The binder covers a largely helical surface of a bacterial helix-turn-helix transcriptional regulator, where exposed hydrophobic side chains lie among charged ones. It is a 63-residue minibinder with two helices and a short tail.

Target sequence: MKTKRFQLQPLERSRWLNRLQQMKHELHEQSLGFVEMLNTLVAQLLMDTVRLMTATDSQKPTLSHPLMLSVFRAIEENYHQTKFSLSDVAKIINFSPAYLTDLVRRKTGRTVVSWICEYRMTAARRLLETTTQSVSQIALTVGYEDTAYFIRQFRRLHGVTPKAWRDKHKAVLFA

Starting binder: SDEEDKKVLEKVRNVTLPQIKEKKEEAKSDDPEVRRRAKIKAEIFIERKEGLYVVEDILFGDN

Computed backbone of the complex, before any changes:
């Protein structure tokens, strides 16, 4: 049985939704410093969540998915390994691959493989923006043995090649 | 709409950098409630992607 323990008052809900609108604006504009602005907005929502959960007098907060913490930690620590897979995550958290697949799909709407790809692409974008590593070096660093496959996946997700991304988003250090 | 807002949270979870790792604020307090609040803060902030799923559940979860 699923129980929702934390409710927002209408004014609180409006504030949280306004922060999401600000995040949407930052994602659309991608002006200088937009990632740092997103991190600031995230920190505000996370602190508001802590305050809500600590102010509630009824019951202890229910961690809706304690295994999701372990799943994301396993991915964060291992995404760079080229053969890292669903079965490896399952081994790390000591659960069956079937249970893990169902949990991740129910809670995120996405597959474990899709999440691994997302961590790899986040790291790839960072390396493209802050280093001079070649695209093939970056591919290997973030977990892709096949550079052509990496470029295809990157283009599918971002609409542009890794090289074009770098040229468009180069950091001040490269100017 | 709620679905657009969920998509914004999904994108943010995948774009944002990890926060500066906070020191484990081990509440060495003798007060159990202070220790409980410190643990909740640590779980929410240290594992930011997990914290954003809690935000999504609070905003858009079933009533």
């Amino acid at each position: 049985m699923k129980t929702k323990r934390f409710q927002l008052q209408p004014l609180e809900r409006s504030r949280w939704l306004n922060r999401l609108q600000q995040m949407k604006h930052e994602l659309h504009e991608q002006s200088l410093g937009f990632v740092e602005m997103l991190n600031t907005l995230v920190a505000q929502l996370l602190m508001d969540t802590v305050r809500l959960m600590t102010a509630t007098d009824s019951q202890k907060p229910t961690l809706s998915h304690p295994l999701m913490l372990s799943v994301f930690r396993a991915i964060e620590e291992n995404y760079h390994q080229t053969k890292f897979s669903l079965s490896d995550v399952a081994k790390i958290i000591n659960f069956s691959p079937a249970y893990l697949t169902d949990l991740v799909r129910r809670k995120t709407g996405r597959t474990v493989v899709s999440w691994i790809c997302e961590y790899r692409m986040t790291a790839a974008r960072r390396l493209l923006e802050t280093t001079t590593q070649s695209v093939s070096q970056i591919a290997l660093t973030v977990g892709y043995e096949d550079t052509a496959y990496f470029i295809r996946q990157f283009r599918r997700l971002h609409g542009v090649t890794p090289k074009a991304w770098r040229d468009k988003h180069k950091a001040v250090l490269f100017a | 709409s709620d679905e657009e807002d969920k998509k914004v949270l999904e994108k943010v979870r995948n774009v944002t950098l990890p926060q500066i790792k906070e020191k484990k604020e081990e509440a060495k307090s003798d007060d159990p409630e202070v220790r409980r609040r410190a643990k909740i803060k640590a779980e929410i902030f240290i594992e930011r992607k997990e914290g954003l799923y809690v935000v999504e559940d609070i905003l858009f979860g079933d009533n």

All structures here are computed, and every change in binding is a prediction rather than a measurement. Each mutant is made from, and compared with, the best design so far, called the working design.

## L9E, E47D, D57S

The binder's Leu9 rests on target Leu20, Glu47 lies against target Leu69 near the like-charged Glu76, and Asp57 grazes target Lys4. This mutant should bind less tightly and is dropped. It has no reliable modelled placement. A charge against Leu20 is a plausible cause, though not an isolated one.

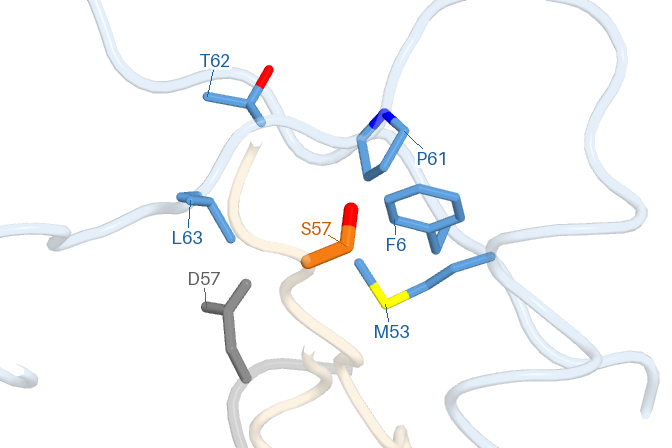
D57S on the earlier pose near target Met53 and Leu63, with the old side chain gray, the new one orange and target residues blue. Dashes in these pictures mark polar contacts in a single prediction; only those that persist from model to model count as bonds in the text.

## E10D, E33D, L52T

The binder's Glu10 has no stable partner, Glu33 brushes target Thr54, and Leu52 meets target Val42. The mutant is predicted to engage the target less strongly and is set aside. Its position is uncertain, perhaps because the smaller, polar threonine covers Val42 poorly.

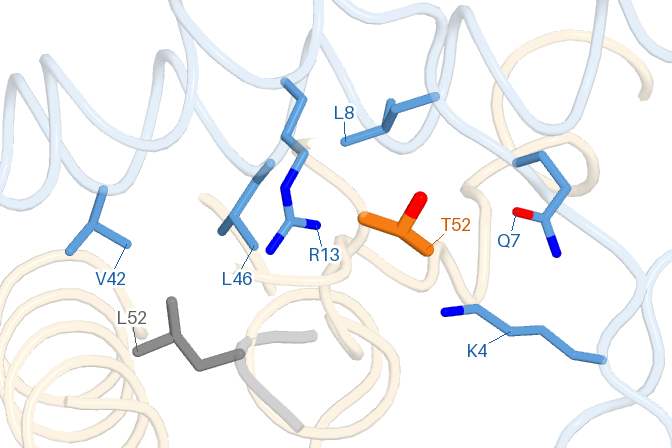
L52T on the earlier pose, with target Val42 and Leu46.

## F45A

The binder's Phe45 lies across target Ala43, Leu46, Met47 and Val50. Alanine here is predicted to leave binding about the same, so Phe45 stays. The binder shifts, losing these contacts and those of its Arg37 and Lys41. This patch appears dispensable.

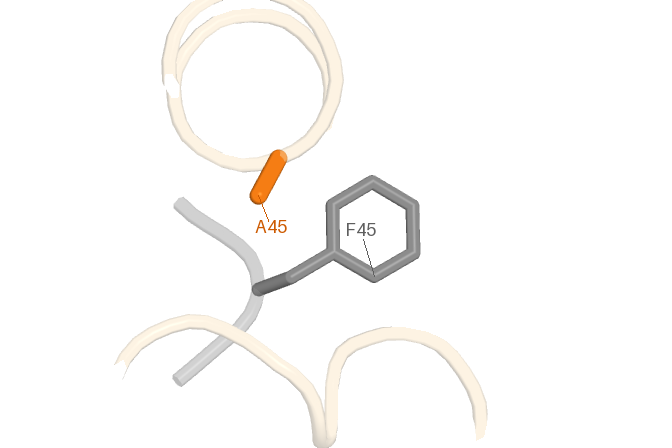
F45A, with the old binder laid onto the new pose and no target residue close enough to draw.

## K7R, N63Q

In the binder, Lys7 has no lasting contact and Asn63 skims target Lys4. The mutant complex is predicted to be tighter and becomes the working design. In a shifted pose, Arg7 forms a salt bridge with target Glu129, and binder Glu10 forms one with target Arg125, while Gln63 is free. These complementary charges may explain the gain.

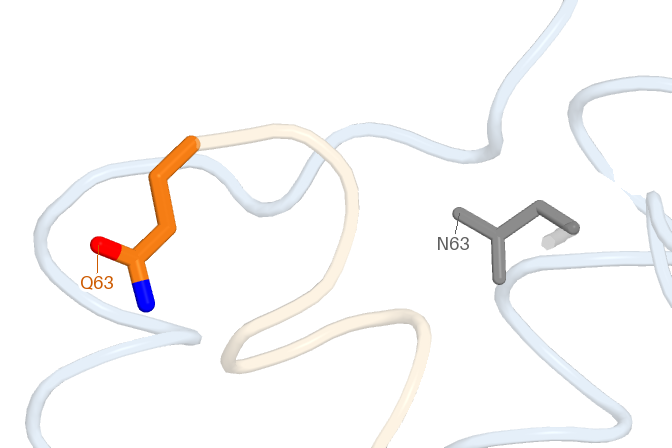
N63Q, with the old binder laid onto the new pose and no target residue close enough to draw.

## K11E, L17A, Y53F

The binder's Lys11 leans on target Leu27, and Leu17 grazes target Glu76 and Arg126. Tyr53 meets target Trp115, Glu118 and Tyr119 and hydrogen-bonds to Thr122. Predicted affinity falls sharply, and the changes are discarded. No dependable pose emerges to show which one is responsible.

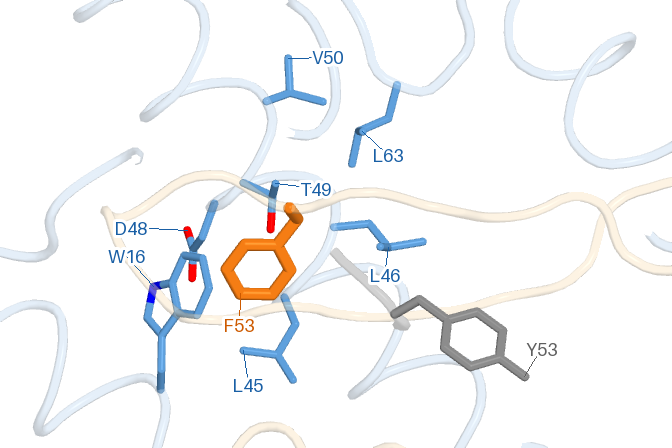
Y53F on the earlier pose, with target Trp16, Leu45 and Leu46.

## K49Y

The binder's Lys49 forms a salt bridge with target Glu76. With tyrosine here, predicted recognition is far better, and the change is kept. The binder moves, bringing its Val54 against target Phe95 and breaking the bridges from Arg7 and Glu10. Tyr49 has no steady partner in this pose, so the contacts do not explain the large gain.

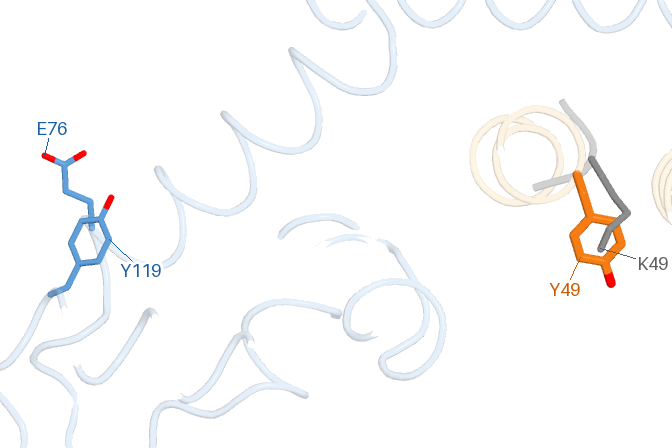
K49Y, with target Glu76 and Tyr119.

## E4I, D5G, Q63E

The binder's Glu4 pairs with target Lys24, Asp5 touches target Leu20 and hydrogen-bonds to Gln21, and Gln63 is free. This mutant should bind about equally well and is not adopted. Ile4 still touches Lys24, and Gly5 scarcely reaches Leu20. As the pose shifts, binder Glu63 and Glu43 pair with target Lys4 and Arg73, respectively, possibly offsetting the lost polar bonds.

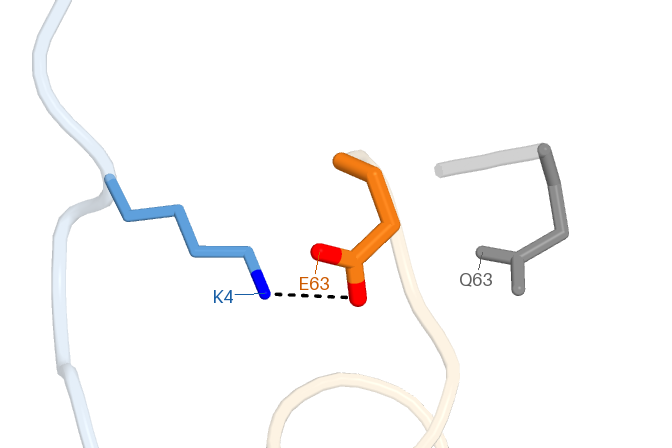
Q63E near target Lys4, with the old binder laid onto the new pose.

## F60G

The binder's Phe60 sits against target Leu20. The glycine mutant is expected to engage the target far less strongly, so Phe60 stays. No convincing pose remains. Glycine removes the ring and loosens the helix end, and either effect could undo a hydrophobic anchor.

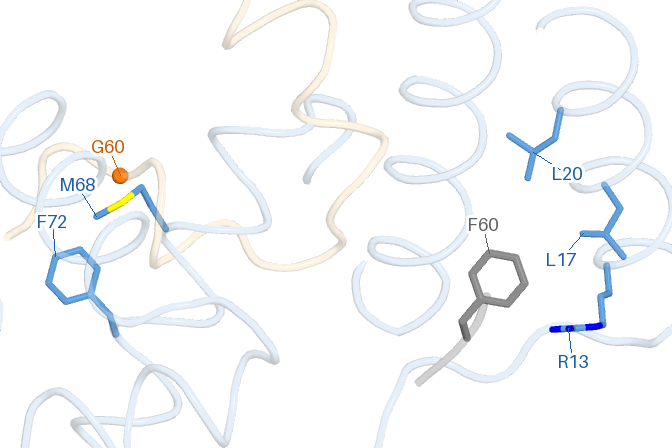
F60G on the earlier pose, with target Arg13, Leu17 and Leu20.

## K11L, Y53F

The binder's Lys11 contacts target Leu27, while Tyr53 now lacks a steady partner. This pair tends to improve predicted binding and is carried forward. In a shifted pose, Leu11 meets Leu27, and Phe53 settles against target Trp115, Glu118 and Tyr119. Binder Lys24 and Glu43 also pair with target Glu76 and Arg73. Better hydrophobic matching probably helps, and Y53F's earlier showing may reflect its companions or the different background.

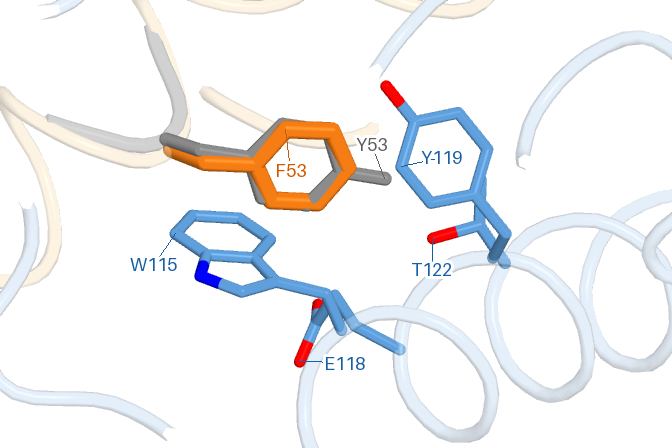
Y53F, with the old binder laid onto the new pose beside target Trp115, Glu118, Tyr119 and Thr122.

## R7N, E10P, Q19L

The binder's Arg7 brushes target Trp165 and His169, Glu10 pairs with target Arg125, and Gln19 skims target Val35 and Asn39. The mutant complex is predicted to be far weaker and is dropped. It has no trustworthy pose. Proline is one suspect, since it removes the bridging charge and tends to disrupt helices.

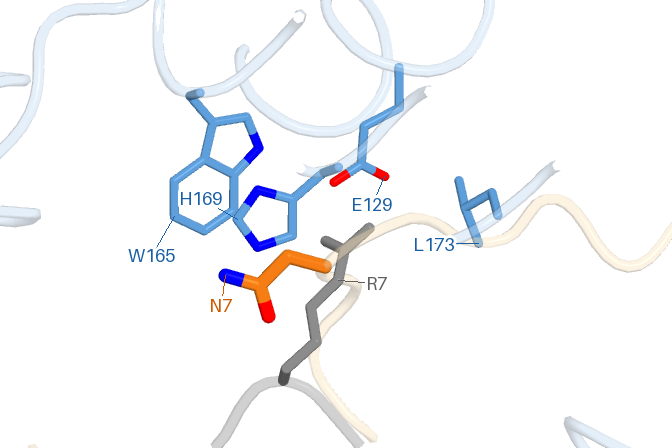
R7N on the earlier pose, with target Glu129, Trp165 and His169.

## R7A, R48T, Y49M

The binder's Arg7 lightly touches target Trp165 and His169, Arg48 spans target Val42 and Leu46, and Tyr49 now rests on target Tyr119. Predicted affinity drops steeply, so none is kept. Ala7 is free, Thr48 retains only Leu46, and Met49 just reaches Tyr119 and Thr122. Reduced coverage may outweigh new contacts from binder Leu17 and Ile20.

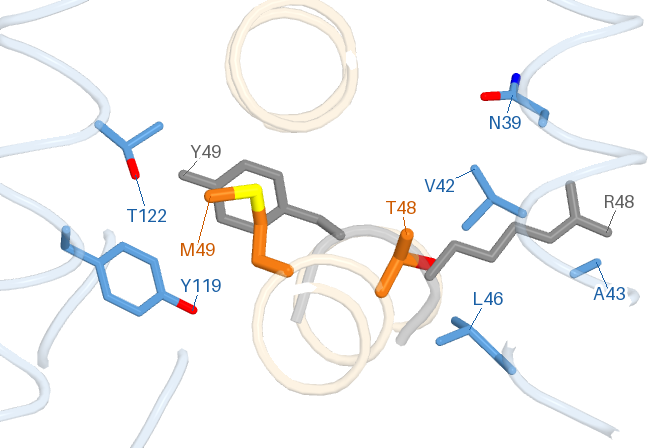
R48T and Y49M, with target Val42, Leu46 and Tyr119.

## R7Q, L9M, D62Q

In the binder, Arg7 grazes target Trp165 and His169, Leu9 meets target Leu20, and Asp62 is free. Predicted recognition is much poorer, and the working design stands. The pose shifts, with Gln7 unengaged, Met9 still on Leu20 and Gln62 brushing target Arg5. These modest differences hardly account for the loss.

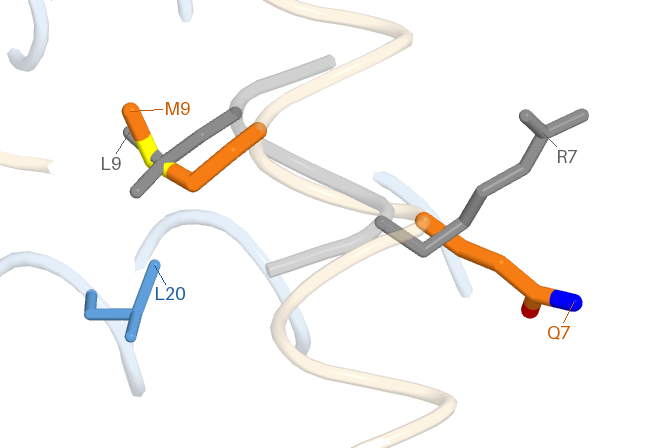
R7Q and L9M, with the old binder laid onto the new pose beside target Leu20.

## K39E, R48Y, E50S

The binder's Lys39 has no stable contact, Arg48 covers target Val42 and Leu46, and Glu50 touches target Phe72. This mutant should bind more tightly and becomes the working design. Glu39 remains free, Tyr48 adds target Asn39 and Ala43, and Ser50 keeps Phe72 while hydrogen-bonding to target Tyr119. A broad ring plausibly suits the mostly nonpolar patch at Val42, though the credit cannot be divided.

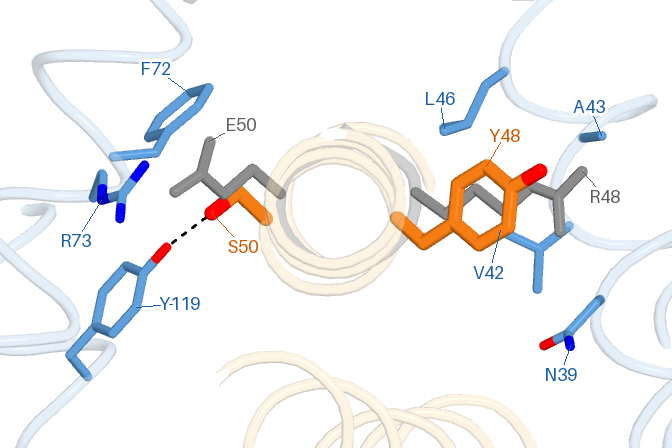
R48Y and E50S, with target Val42, Leu46, Phe72 and Tyr119.

## L17R, E43D, V54I

The binder's Leu17 touches target Arg126, Glu43 pairs with target Arg73, and Val54 meets target Trp115. The mutant is predicted to engage the target more strongly, and all three changes are kept. Arg17 pairs with target Glu76 and hydrogen-bonds to Tyr79, Asp43 holds Arg73 and adds Leu69, and Ile54 stays on Trp115. Binder Asp57 gains a bridge to target Arg110, while Ser50 loses its hydrogen bond. Better charge matching is a likely contributor.

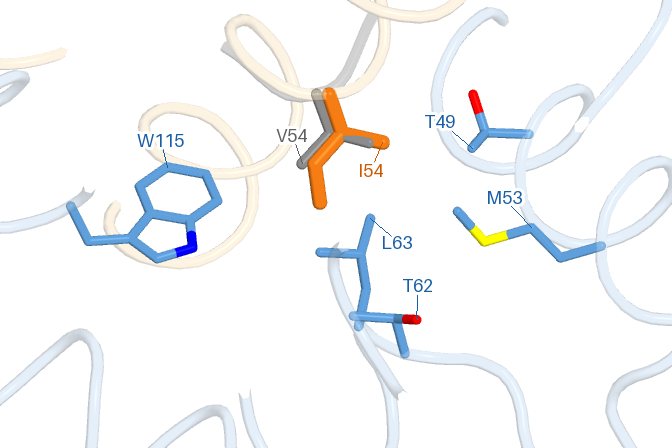
V54I, with target Met53, Leu63 and Trp115.

## E10L, Q63N

The binder's Glu10 pairs with target Arg125. Gln63 now touches target Lys4 and Phe6, hydrogen-bonding to the latter's backbone. These changes tend to worsen predicted binding greatly and are discarded. Leu10 contacts Arg125 and target Trp165 but cannot form a salt bridge, and the shorter Asn63 loses its hold. Either loss could matter.

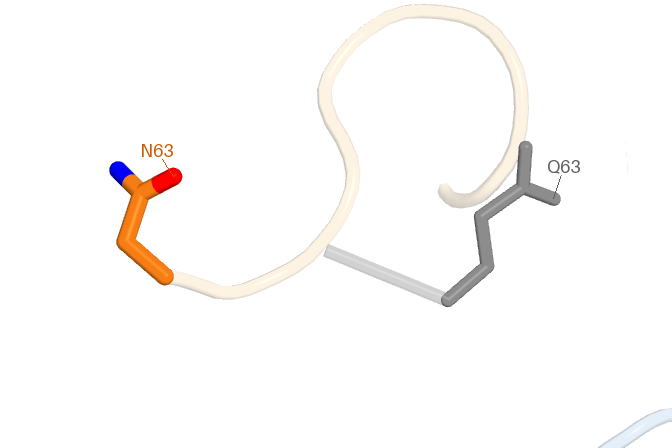
Q63N, with the old binder laid onto the new pose and no target residue close enough to draw.

## R7Q, G61L

The binder's Arg7 is again paired with target Glu129, and Gly61 grazes target Lys4. The mutant complex is expected to be far weaker and is set aside. Its placement is unresolved. Glutamine removes the charge, while leucine may restrict the turn into the tail.

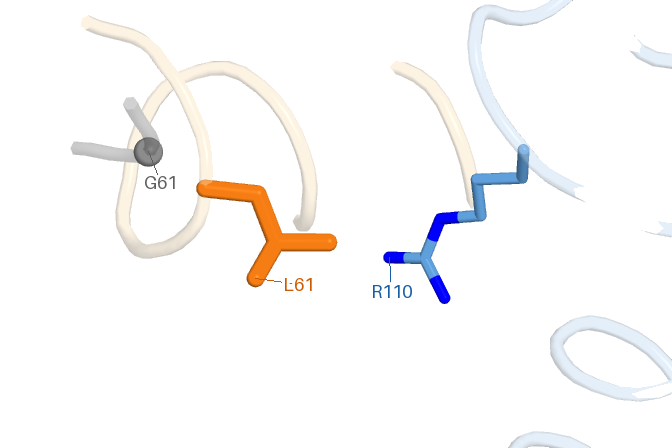
G61L on the earlier pose, near target Arg110.

## E47K

The binder's Glu47 lightly touches target Leu46, Leu63 and Leu69. With lysine here, predicted affinity holds roughly steady, and Glu47 stays. Lys47 lies against Leu63, probably through its hydrocarbon stem, suggesting that charge matters little here.

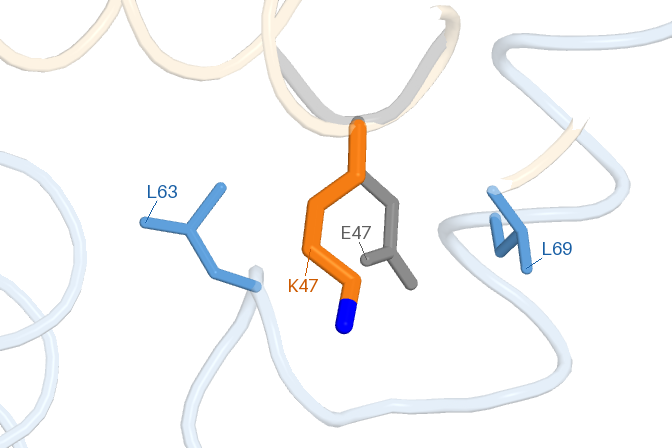
E47K, with target Leu63 and Leu69.

## What this target wants

The best design is the L17R, E43D, V54I mutant, which also carries K7R, K11L, K39E, R48Y, K49Y, E50S, Y53F and N63Q. It has a confidently modelled interface and is predicted to bind far better than the start.

Final binder: SDEEDKRVLELVRNVTRPQIKEKKEEAKSDDPEVRRRAEIKADIFIEYYSGLFIVEDILFGDQ

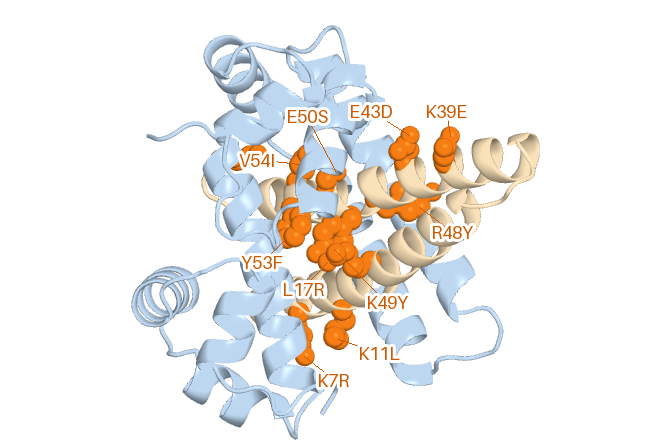
The final complex, with the target pale blue, the binder pale orange and side chains that differ from the start as orange spheres.

The predictions favor broad hydrophobic coverage. The binder's Phe60 and Leu9 meet target Leu20, Leu11 meets Leu27, and Val55, Ile58 and Leu59 surround Trp16. Binder Tyr48 and Leu52 cover target Val42, Tyr49 meets Tyr119, and Phe53 and Ile54 meet Trp115. Single changes support only Phe60 and Tyr49 directly, while positions 45 and 47 appear more forgiving.

Around these contacts, the predictions favor complementary charges: binder Arg7 with target Glu129, Glu10 with Arg125, Arg17 and Lys24 with Glu76, Asp43 with Arg73, and Asp57 with Arg110. Gln63 adds a hydrogen bond to the target's backbone.

They disfavor glycine at binder position 60 and, less certainly, smaller side chains at 48, 49 and 52 or proline within the first helix. Every replacement of Arg7 or Glu10 also fares worse, though always alongside other changes.